# Antibody substitutions against a PTS EIIB domain

The target was a PTS EIIB type-1 domain-containing protein, from a family that passes phosphate to sugars during bacterial uptake. The site lay mainly across its strands, with adjoining loops and a helix, and mixed acidic side chains with arginines and hydrophobic patches.

Target sequence: MSQAQQIVDALGGFDNIVEIEPCITRLRCELEDASVVDEAALKSAGAHGVLVMGDTVQVIVGPNADNISEDIEDLR

Starting antibody Fv: VH: QVQLVQSGAEVKKPGASVKVSCKASGYTFTDGGMNWVRQAPGQGLEWIGWINPKYGNTKYNEKFKGRVTMTRDTSISTAYMELSRLRSDDTAVYYCATGGYRSFRRLLYWGQGTLVTVSS VL: DIQMTQSPSSLSASVGDRVTITCKASQNIDDDLAWFQQKPGKAPKALIYSATTLQSGVPSRFSGSGSGTDFTLTISSLQPEDFATYYCQQDFVTPATFGQGTKLEIK

Here is the predicted structure of the unmutated complex.
């Protein structure tokens, strides 16, 4: 229900997430398998853009990236 | 201060395996990613992969997939890299490196390196 | 994989000189670029991350600039301890990749 949980689900769940690092306006997401990423769900969760390059996914979330990253870690 | 101390030099035959250890101190081991990088003699740097010490997830450079395994033991703050089916062109200094606190991909602190020599 | 190309491969300079080393990425990496210094027989030492952020303990004569594909490391006034090999590295996408290195020698 939270934005953080919506982003985690759209990235394929915690079993698919190797690491997420905030970088000002984006989340740098290293995944086990980026093919399961739901870009439409990421945009519905508030992402302004999604860039998939191999198993690295950049999710542009705006200036709250640090807070979103902390919220995601708190769900684990 | 962050410190990474690696196991000693190894001499191996082609076809063997090597396991290099990296003991971390000066930060919370599970807060930073552990990377492995190698450097062949007189050559540049090559990223091998990383492990998330908290959860144990790994990502490997495709060049090494199938031959590399990264593990850790959080009770002794130690990461391991094992490379199998060694070839002569695997001769290199192998480094562990970390970003320390809340830095996963950055290579801010480096171990002293472990020379692995593969020769017949 | 993203290719990182450094220029020059080597250069000679004198203490006090201003030196620039460039690094070009084969595609956009935003500002996800680091610079390292390595002396013979030693591990690399981080100088700069995120293209422009100076690592703690690194002298202010080192600076980084650039974004996207073109990046520069500048040493404003060379000191004797700065003669080393310098590497750039991208961490925008896996696998992380390094430039081939730039050897800075005393003239």
């Amino acid at each position: 229900m939270s934005q953080a949980q919506q982003i985690v689900d759209a990235l394929g769940g915690f079993d698919n997430i190797v690491e997420i690092e905030p970088c000002i306006t984006r989340l740098r997401c290293e995944l086990e398998d980026a093919s399961v990423v739901d870009e439409a769900a990421l945009k519905s969760a508030g992402a302004h853009g999604v860039l998939v390059m191999g198993d690295t996914v950049q999710v542009i979330v705006g200036p709250n990236a640090d807070n979103i990253s902390e919220d995601i870690e708190d769900l684990r | 201060q962050v410190q990474l101390v690696q196991s000693g030099a190894e001499v191996k035959k082609p076809g063997a395996s090597v396991k290099v250890s990296c003991k971390a101190s000066g930060y919370t081991f599970t807060d930073g990613g552990m990377n492995w990088v190698r450097q062949a003699p007189g050559q540049g740097l090559e990223w091998i992969g990383w492990i998330n010490p908290k959860y144990g997830n790994t990502k490997y450079n495709e060049k090494f997939k199938g031959r590399v395994t990264m593990t850790r033991d959080t009770s002794i703050s130690t990461a391991y890299m094992e490379l199998s089916r060694l070839r002569s062109d695997d001769t290199a200094v192998y480094y562990c490196a970390t970003g320390g606190y809340r830095s996963f991909r950055r290579l801010l602190y480096w171990g002293q390196g472990t020379l692995v020599t593969v020769s017949s | 994989d993203i290719q990182m190309t450094q220029s020059p491969s080597s250069l000679s300079a004198s203490v006090g000189d201003r030196v620039t080393i460039t690094c070009k990425a084969s595609q956009n990496i935003d500002d996800d670029l680091a610079w390292f210094q390595q002396k013979p027989g030693k591990a690399p030492k981080a100088l700069i991350y995120s293209a422009t952020t100076l690592q703690s303990g690194v002298p202010s004569r080192f600076s980084g600039s650039g974004s996207g594909t073109d990046f520069t490391l500048t040493i404003s006034s060379l000191q004797p301890e700065d003669f080393a090999t310098y590497y750039c590295q991208q961490d925008f996408v896996t696998p992380a990749t390094f430039g081939q290195g730039t050897k800075l020698e005393i003239k």

Every structure and outcome here came from computational prediction, and none was measured in a laboratory. Numbering is sequential along each chain; antibody residues carry VH or VL, and unprefixed residues belong to the target.

At the start, CDR-H2 lay against V18, E19 and R76, and CDR-H3 against E19, E21 and R28. Light-chain aspartates paired with R26 and R28, while CDR-L3 covered L51, M53, T56 and Q58.

## Step 1: VL A96P

VL A96, in CDR-L3, had no persistent contact with the target. With proline there, predicted binding was essentially unchanged, and the starting design remained the current lead. Proline made no steady contact either, and the loop apparently tolerated its restricted backbone.

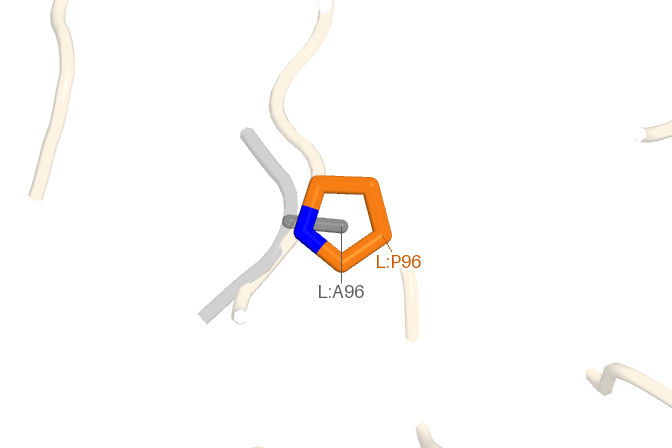
VL A96P, with no target residue near enough to draw; close-ups show old side chains in gray, new ones in orange and target residues in blue. Only one of the repeated predictions is pictured each time, with dashes for its possible hydrogen bonds; the text follows the consensus of the predictions, so the two can differ.

## Step 2: VL F92A

VL F92, also in CDR-L3, rested against L51, M53 and Q58, and its backbone hydrogen-bonded to Q58. Trimming it to alanine made predicted binding far weaker. No reliable pose emerged, probably because a methyl group could not cover the largely hydrophobic patch under the ring.

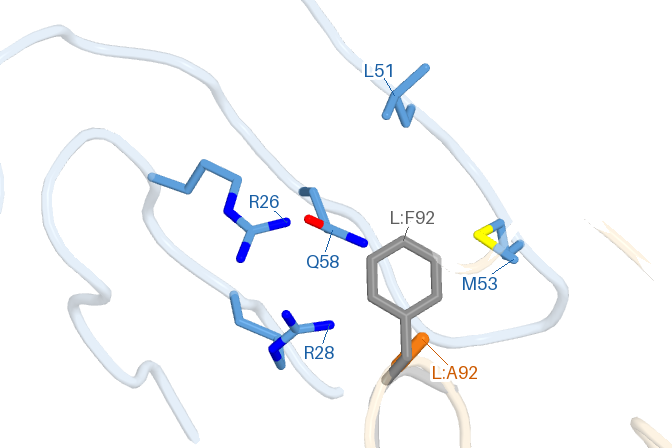
VL F92A beside R26, R28, L51, M53 and Q58.

## Step 3: VL F92Y

Tyrosine added only a hydroxyl to that same ring on L51, M53 and Q58. The substitution was computed to be strongly unfavorable, and phenylalanine stayed. The complex could not be placed with confidence; perhaps the hydroxyl lacked room or a polar partner, but aromatic character alone was evidently insufficient.

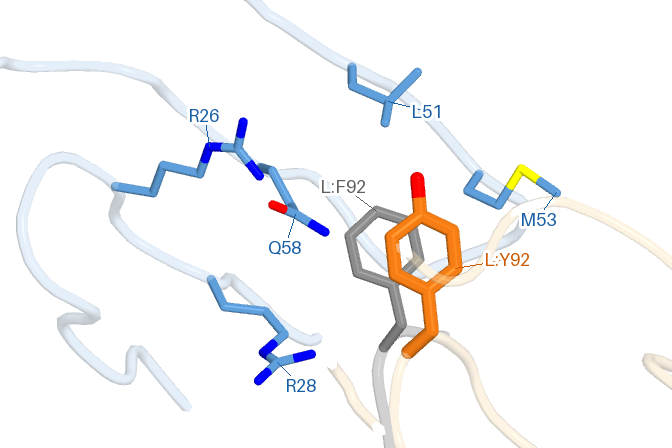
VL F92Y with R26, R28, L51, M53 and Q58.

## Step 4: VH N57A + VH F104I + VL F92L

VH N57 in CDR-H2 touched V18, while VH F104 in CDR-H3 lay on E19 and made a backbone hydrogen bond to E21. VL F92 still covered its patch. Predicted binding was much weaker for the triple substitution, which was dropped. Its pose was uncertain, and although all three side chains had shrunk, the loss could not be assigned to any one.

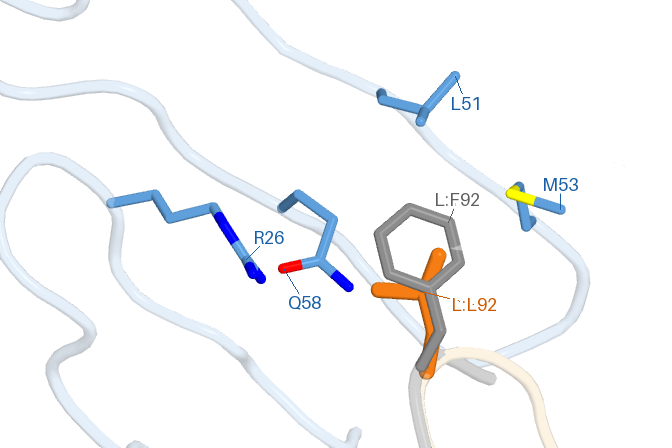
VL F92L, laid onto the earlier design's pose, near R26, L51, M53 and Q58.

## Step 5: VH Y55W + VH Y101E + VL F92W

VH Y55 in CDR-H2 hydrogen-bonded to E73 and leaned on R76, VH Y101 in CDR-H3 had no lasting contact, and VL F92 sat on L51, M53 and Q58. Together these substitutions gave stronger predicted binding and became the current lead.

VH W55 kept R76 but not E73, and VH E101 remained uninvolved. VL W92 touched M53 and made a backbone hydrogen bond to R28. VH N57 gained contacts with I17 and the F14 backbone, while VL D30 and VL D31 lost their salt bridges to R26. The broader indole rings may have fitted better, though no substitution was isolated.

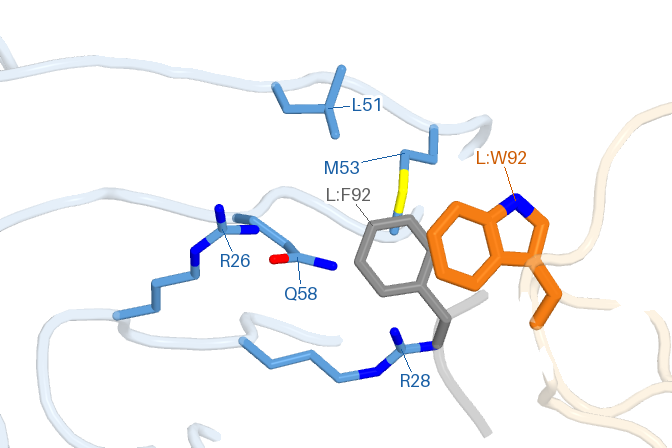
VL F92W among R26, R28, L51, M53 and Q58.

## Step 6: VH W50I + VH T58L + VL A96P

In CDR-H2, VH W50 lay against V18 and E30, and VH T58 only grazed V18 and E32. VL A96 still had no steady partner. The combination was computed to be favorable, and all three were carried forward.

VH I50 merely brushed V18, but the VH L58 backbone and VH N57 now hydrogen-bonded to E32, while VH N52 lost its bond to E19. Removing the bulky tryptophan may have let the loop settle toward E32. VL P96 stayed out of contact and had been neutral alone, which pointed tentatively to the VH pair.

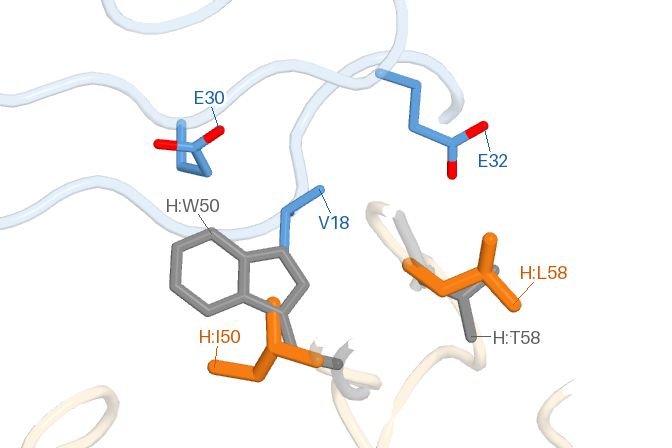
VH W50I + VH T58L next to V18, E30 and E32.

## Step 7: VH W55L + VH L58N + VH R105L

VH W55 rested on R76, and the VH L58 backbone bonded to E32. VH R105 in CDR-H3 formed a salt bridge with E21 but also pressed against the like-charged R28. This set weakened predicted binding sharply and was not kept. Without a dependable pose, lost packing and the lost salt bridge were both plausible causes.

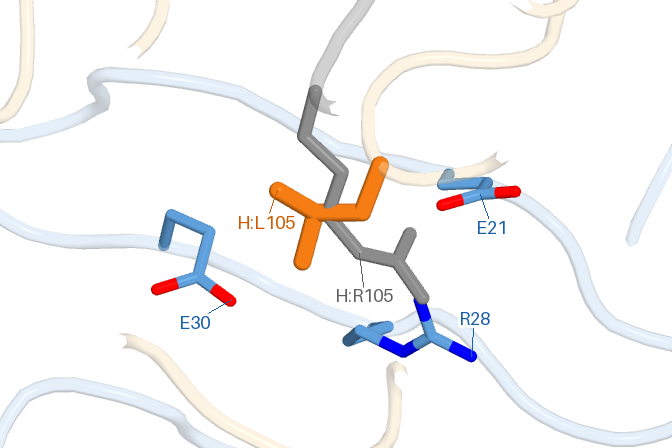
VH R105L near E21, R28 and E30.

## Step 8: VH N52R + VH W55Y + VH R105G

VH N52 in CDR-H2 hydrogen-bonded to the V18 backbone, VH W55 lay on R76, and VH R105 contacted E21 and R28. The result was computed to be highly unfavorable, leaving the current lead in place. No convincing pose was found. Arginine may have crowded a close backbone contact, or glycine loosened CDR-H3, but the effects were inseparable.

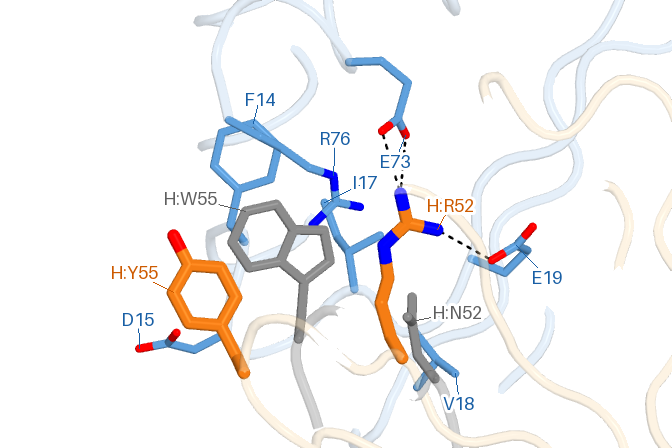
VH N52R + VH W55Y with target residues including V18, E19, E73 and R76.

## Step 9: VH L58Q + VH F104V + VL D91Y

VH L58 and VL D91, the latter in CDR-L3, made backbone hydrogen bonds to E32 and R28 respectively, while VH F104 covered V18 and E19. Predicted binding became far weaker, and the variant was discarded. Its placement was unresolved; losing a packing ring, or an acid near R28, could each have contributed.

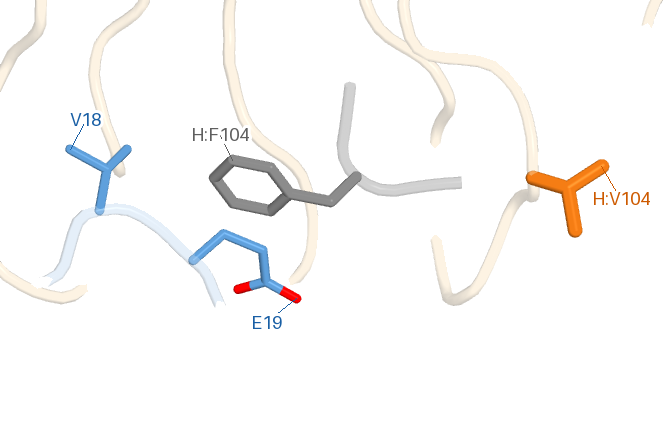
VH F104V, laid onto the earlier design's pose, beside V18 and E19.

## Step 10: VH N57R

By now VH N57 packed against I17 and V18 and hydrogen-bonded to E32, R76 and the D15 backbone. Arginine gave weaker predicted binding, so asparagine was retained.

VH R57 formed salt bridges with D15 and E32 but no longer contacted I17 or R76. A compact amide, able both to donate and accept hydrogen bonds, probably suited this mixed-charge spot better than a long cation.

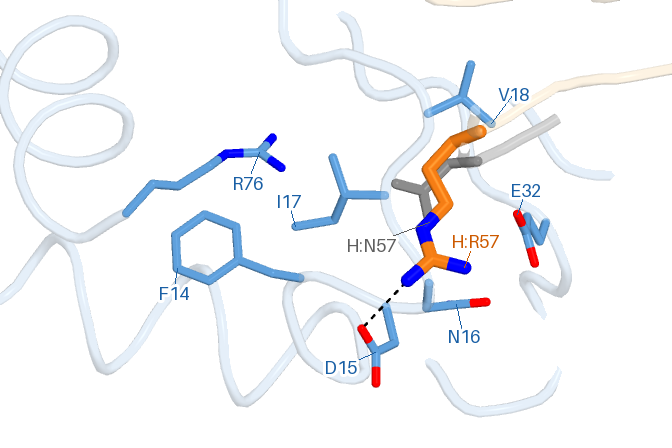
VH N57R surrounded by target residues including D15, I17, V18, E32 and R76.

## Step 11: VH R105F

VH R105 still paired with E21 while lying close to R28. Replacing it with phenylalanine was computed to be favorable and produced the next current lead.

The ring spread across E19, E21, R28 and E30, and VL D91 regained a salt bridge with R28. Removing charge repulsion while covering the aliphatic parts of these side chains probably outweighed the lost E21 pairing. Leucine and glycine had also removed the charge, but their accompanying substitutions prevented a clean comparison.

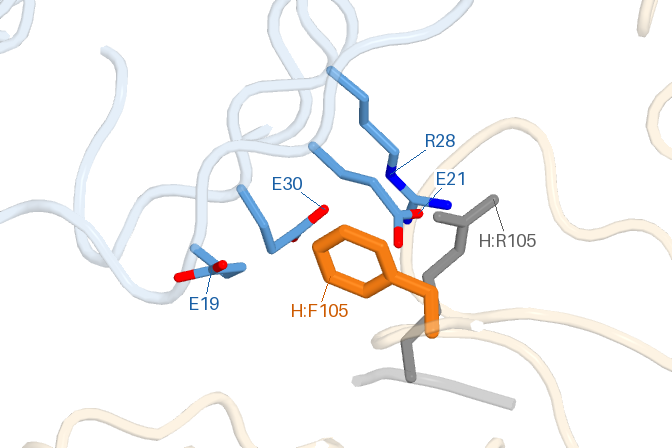
VH R105F with E19, E21, R28 and E30.

## Step 12: VH L58V + VH S103N + VH F105Q

VH L58 now just skimmed V18 and E32, and VH S103 in CDR-H3 scarcely reached E21. VH F105 covered E19, E21, R28 and E30. Predicted binding was much weaker with these substitutions, and none was kept. No trustworthy pose resulted; loss of the ring was a likely contributor, although it was not tested alone.

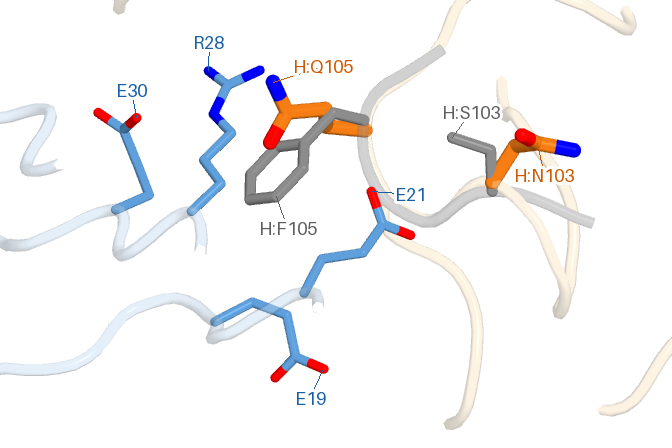
VH F105Q + VH S103N, laid onto the earlier design's pose, near E19, E21, R28 and E30.

## Step 13: VH L58N

This step changed only VH L58, with its marginal contacts to V18 and E32. Asparagine was computed to be unfavorable, and leucine stayed. The new side chain grazed the same residues, so the contacts did not explain the loss.

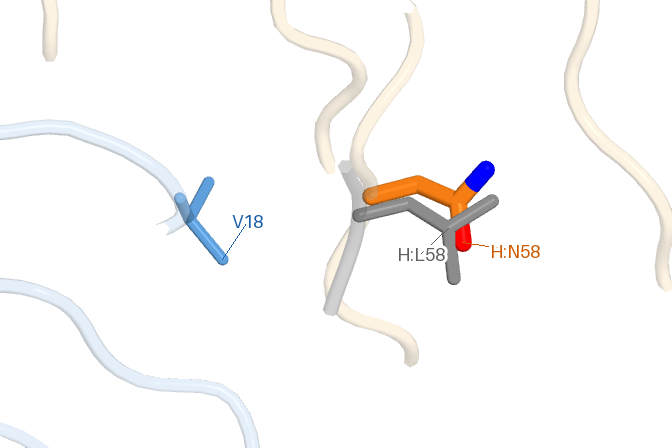
VH L58N near V18.

## Step 14: VH W55Q

VH W55 still lay against R76. With glutamine in its place, predicted binding was far weaker, and the current lead stood.

VH Q55 hydrogen-bonded to R76, but the pose shifted and VH K59 lost its bond to the E32 backbone. A broad aromatic face against arginine, possibly a cation–π interaction, seemed to hold the loop better than a flexible amide.

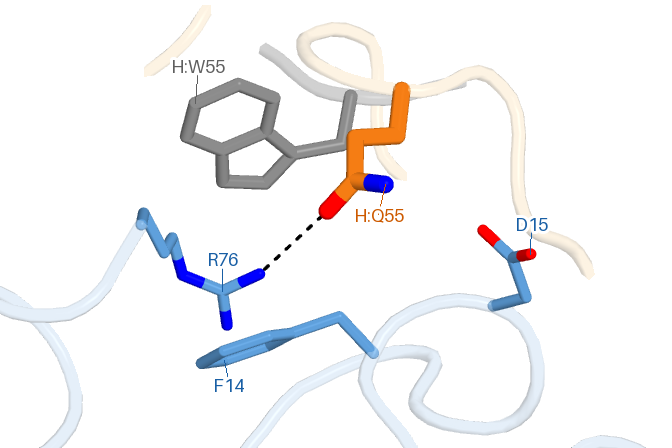
VH W55Q beside F14, D15 and R76.

## Step 15: VL D32E

VL D32 in CDR-L1 formed a salt bridge with R26. Lengthening it to glutamate strengthened predicted binding, and the substitution was kept.

The salt bridge persisted, and VL W92 now packed against R26 too. The extra methylene may have allowed the arginine to lie against the indole while remaining paired.

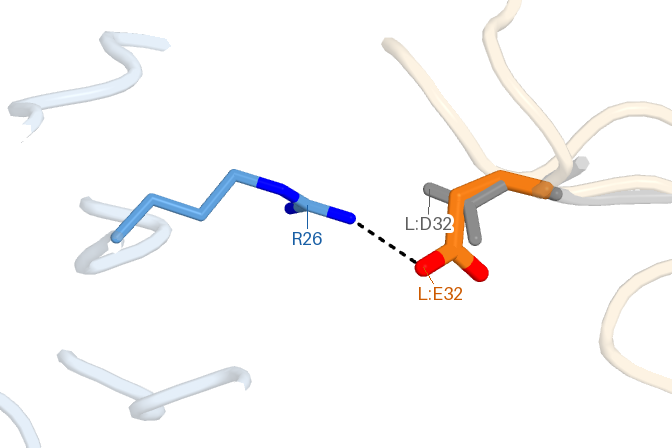
VL D32E with R26.

## What the target wants from a binder

The best design came from step 15 and carried VH W50I + Y55W + T58L + Y101E + R105F and VL D32E + F92W + A96P. Its interface was modelled confidently, with predicted binding far stronger than at the start.

Final Fv: VH: QVQLVQSGAEVKKPGASVKVSCKASGYTFTDGGMNWVRQAPGQGLEWIGIINPKWGNLKYNEKFKGRVTMTRDTSISTAYMELSRLRSDDTAVYYCATGGERSFFRLLYWGQGTLVTVSS VL: DIQMTQSPSSLSASVGDRVTITCKASQNIDDELAWFQQKPGKAPKALIYSATTLQSGVPSRFSGSGSGTDFTLTISSLQPEDFATYYCQQDWVTPPTFGQGTKLEIK

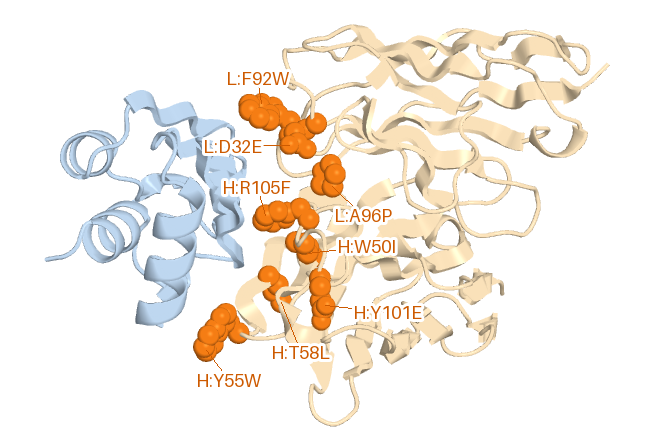
The final complex, with the target pale blue, the binder pale orange and side chains differing from the start as orange spheres.

The predictions favored aromatic faces against charged side chains: tryptophan at VH 55 on R76, and phenylalanine at VH 105 across E19, E21, R28 and E30. VL 92 accepted phenylalanine or, alongside other substitutions, tryptophan, which ended against R26 and Q58. Glutamate at VL 32 suited R26, asparagine at VH 57 suited the backbone around D15 and I17, and leucine was preferred to asparagine at VH 58.

VH N52, VH K59, VH F104, VL D91, VL V93 and VL T94 completed the interface, though none was varied alone. The predictions argued against alanine or tyrosine at VL 92, glutamine at VH 55, and arginine at VH 57 or VH 105, even where arginine offered a salt bridge.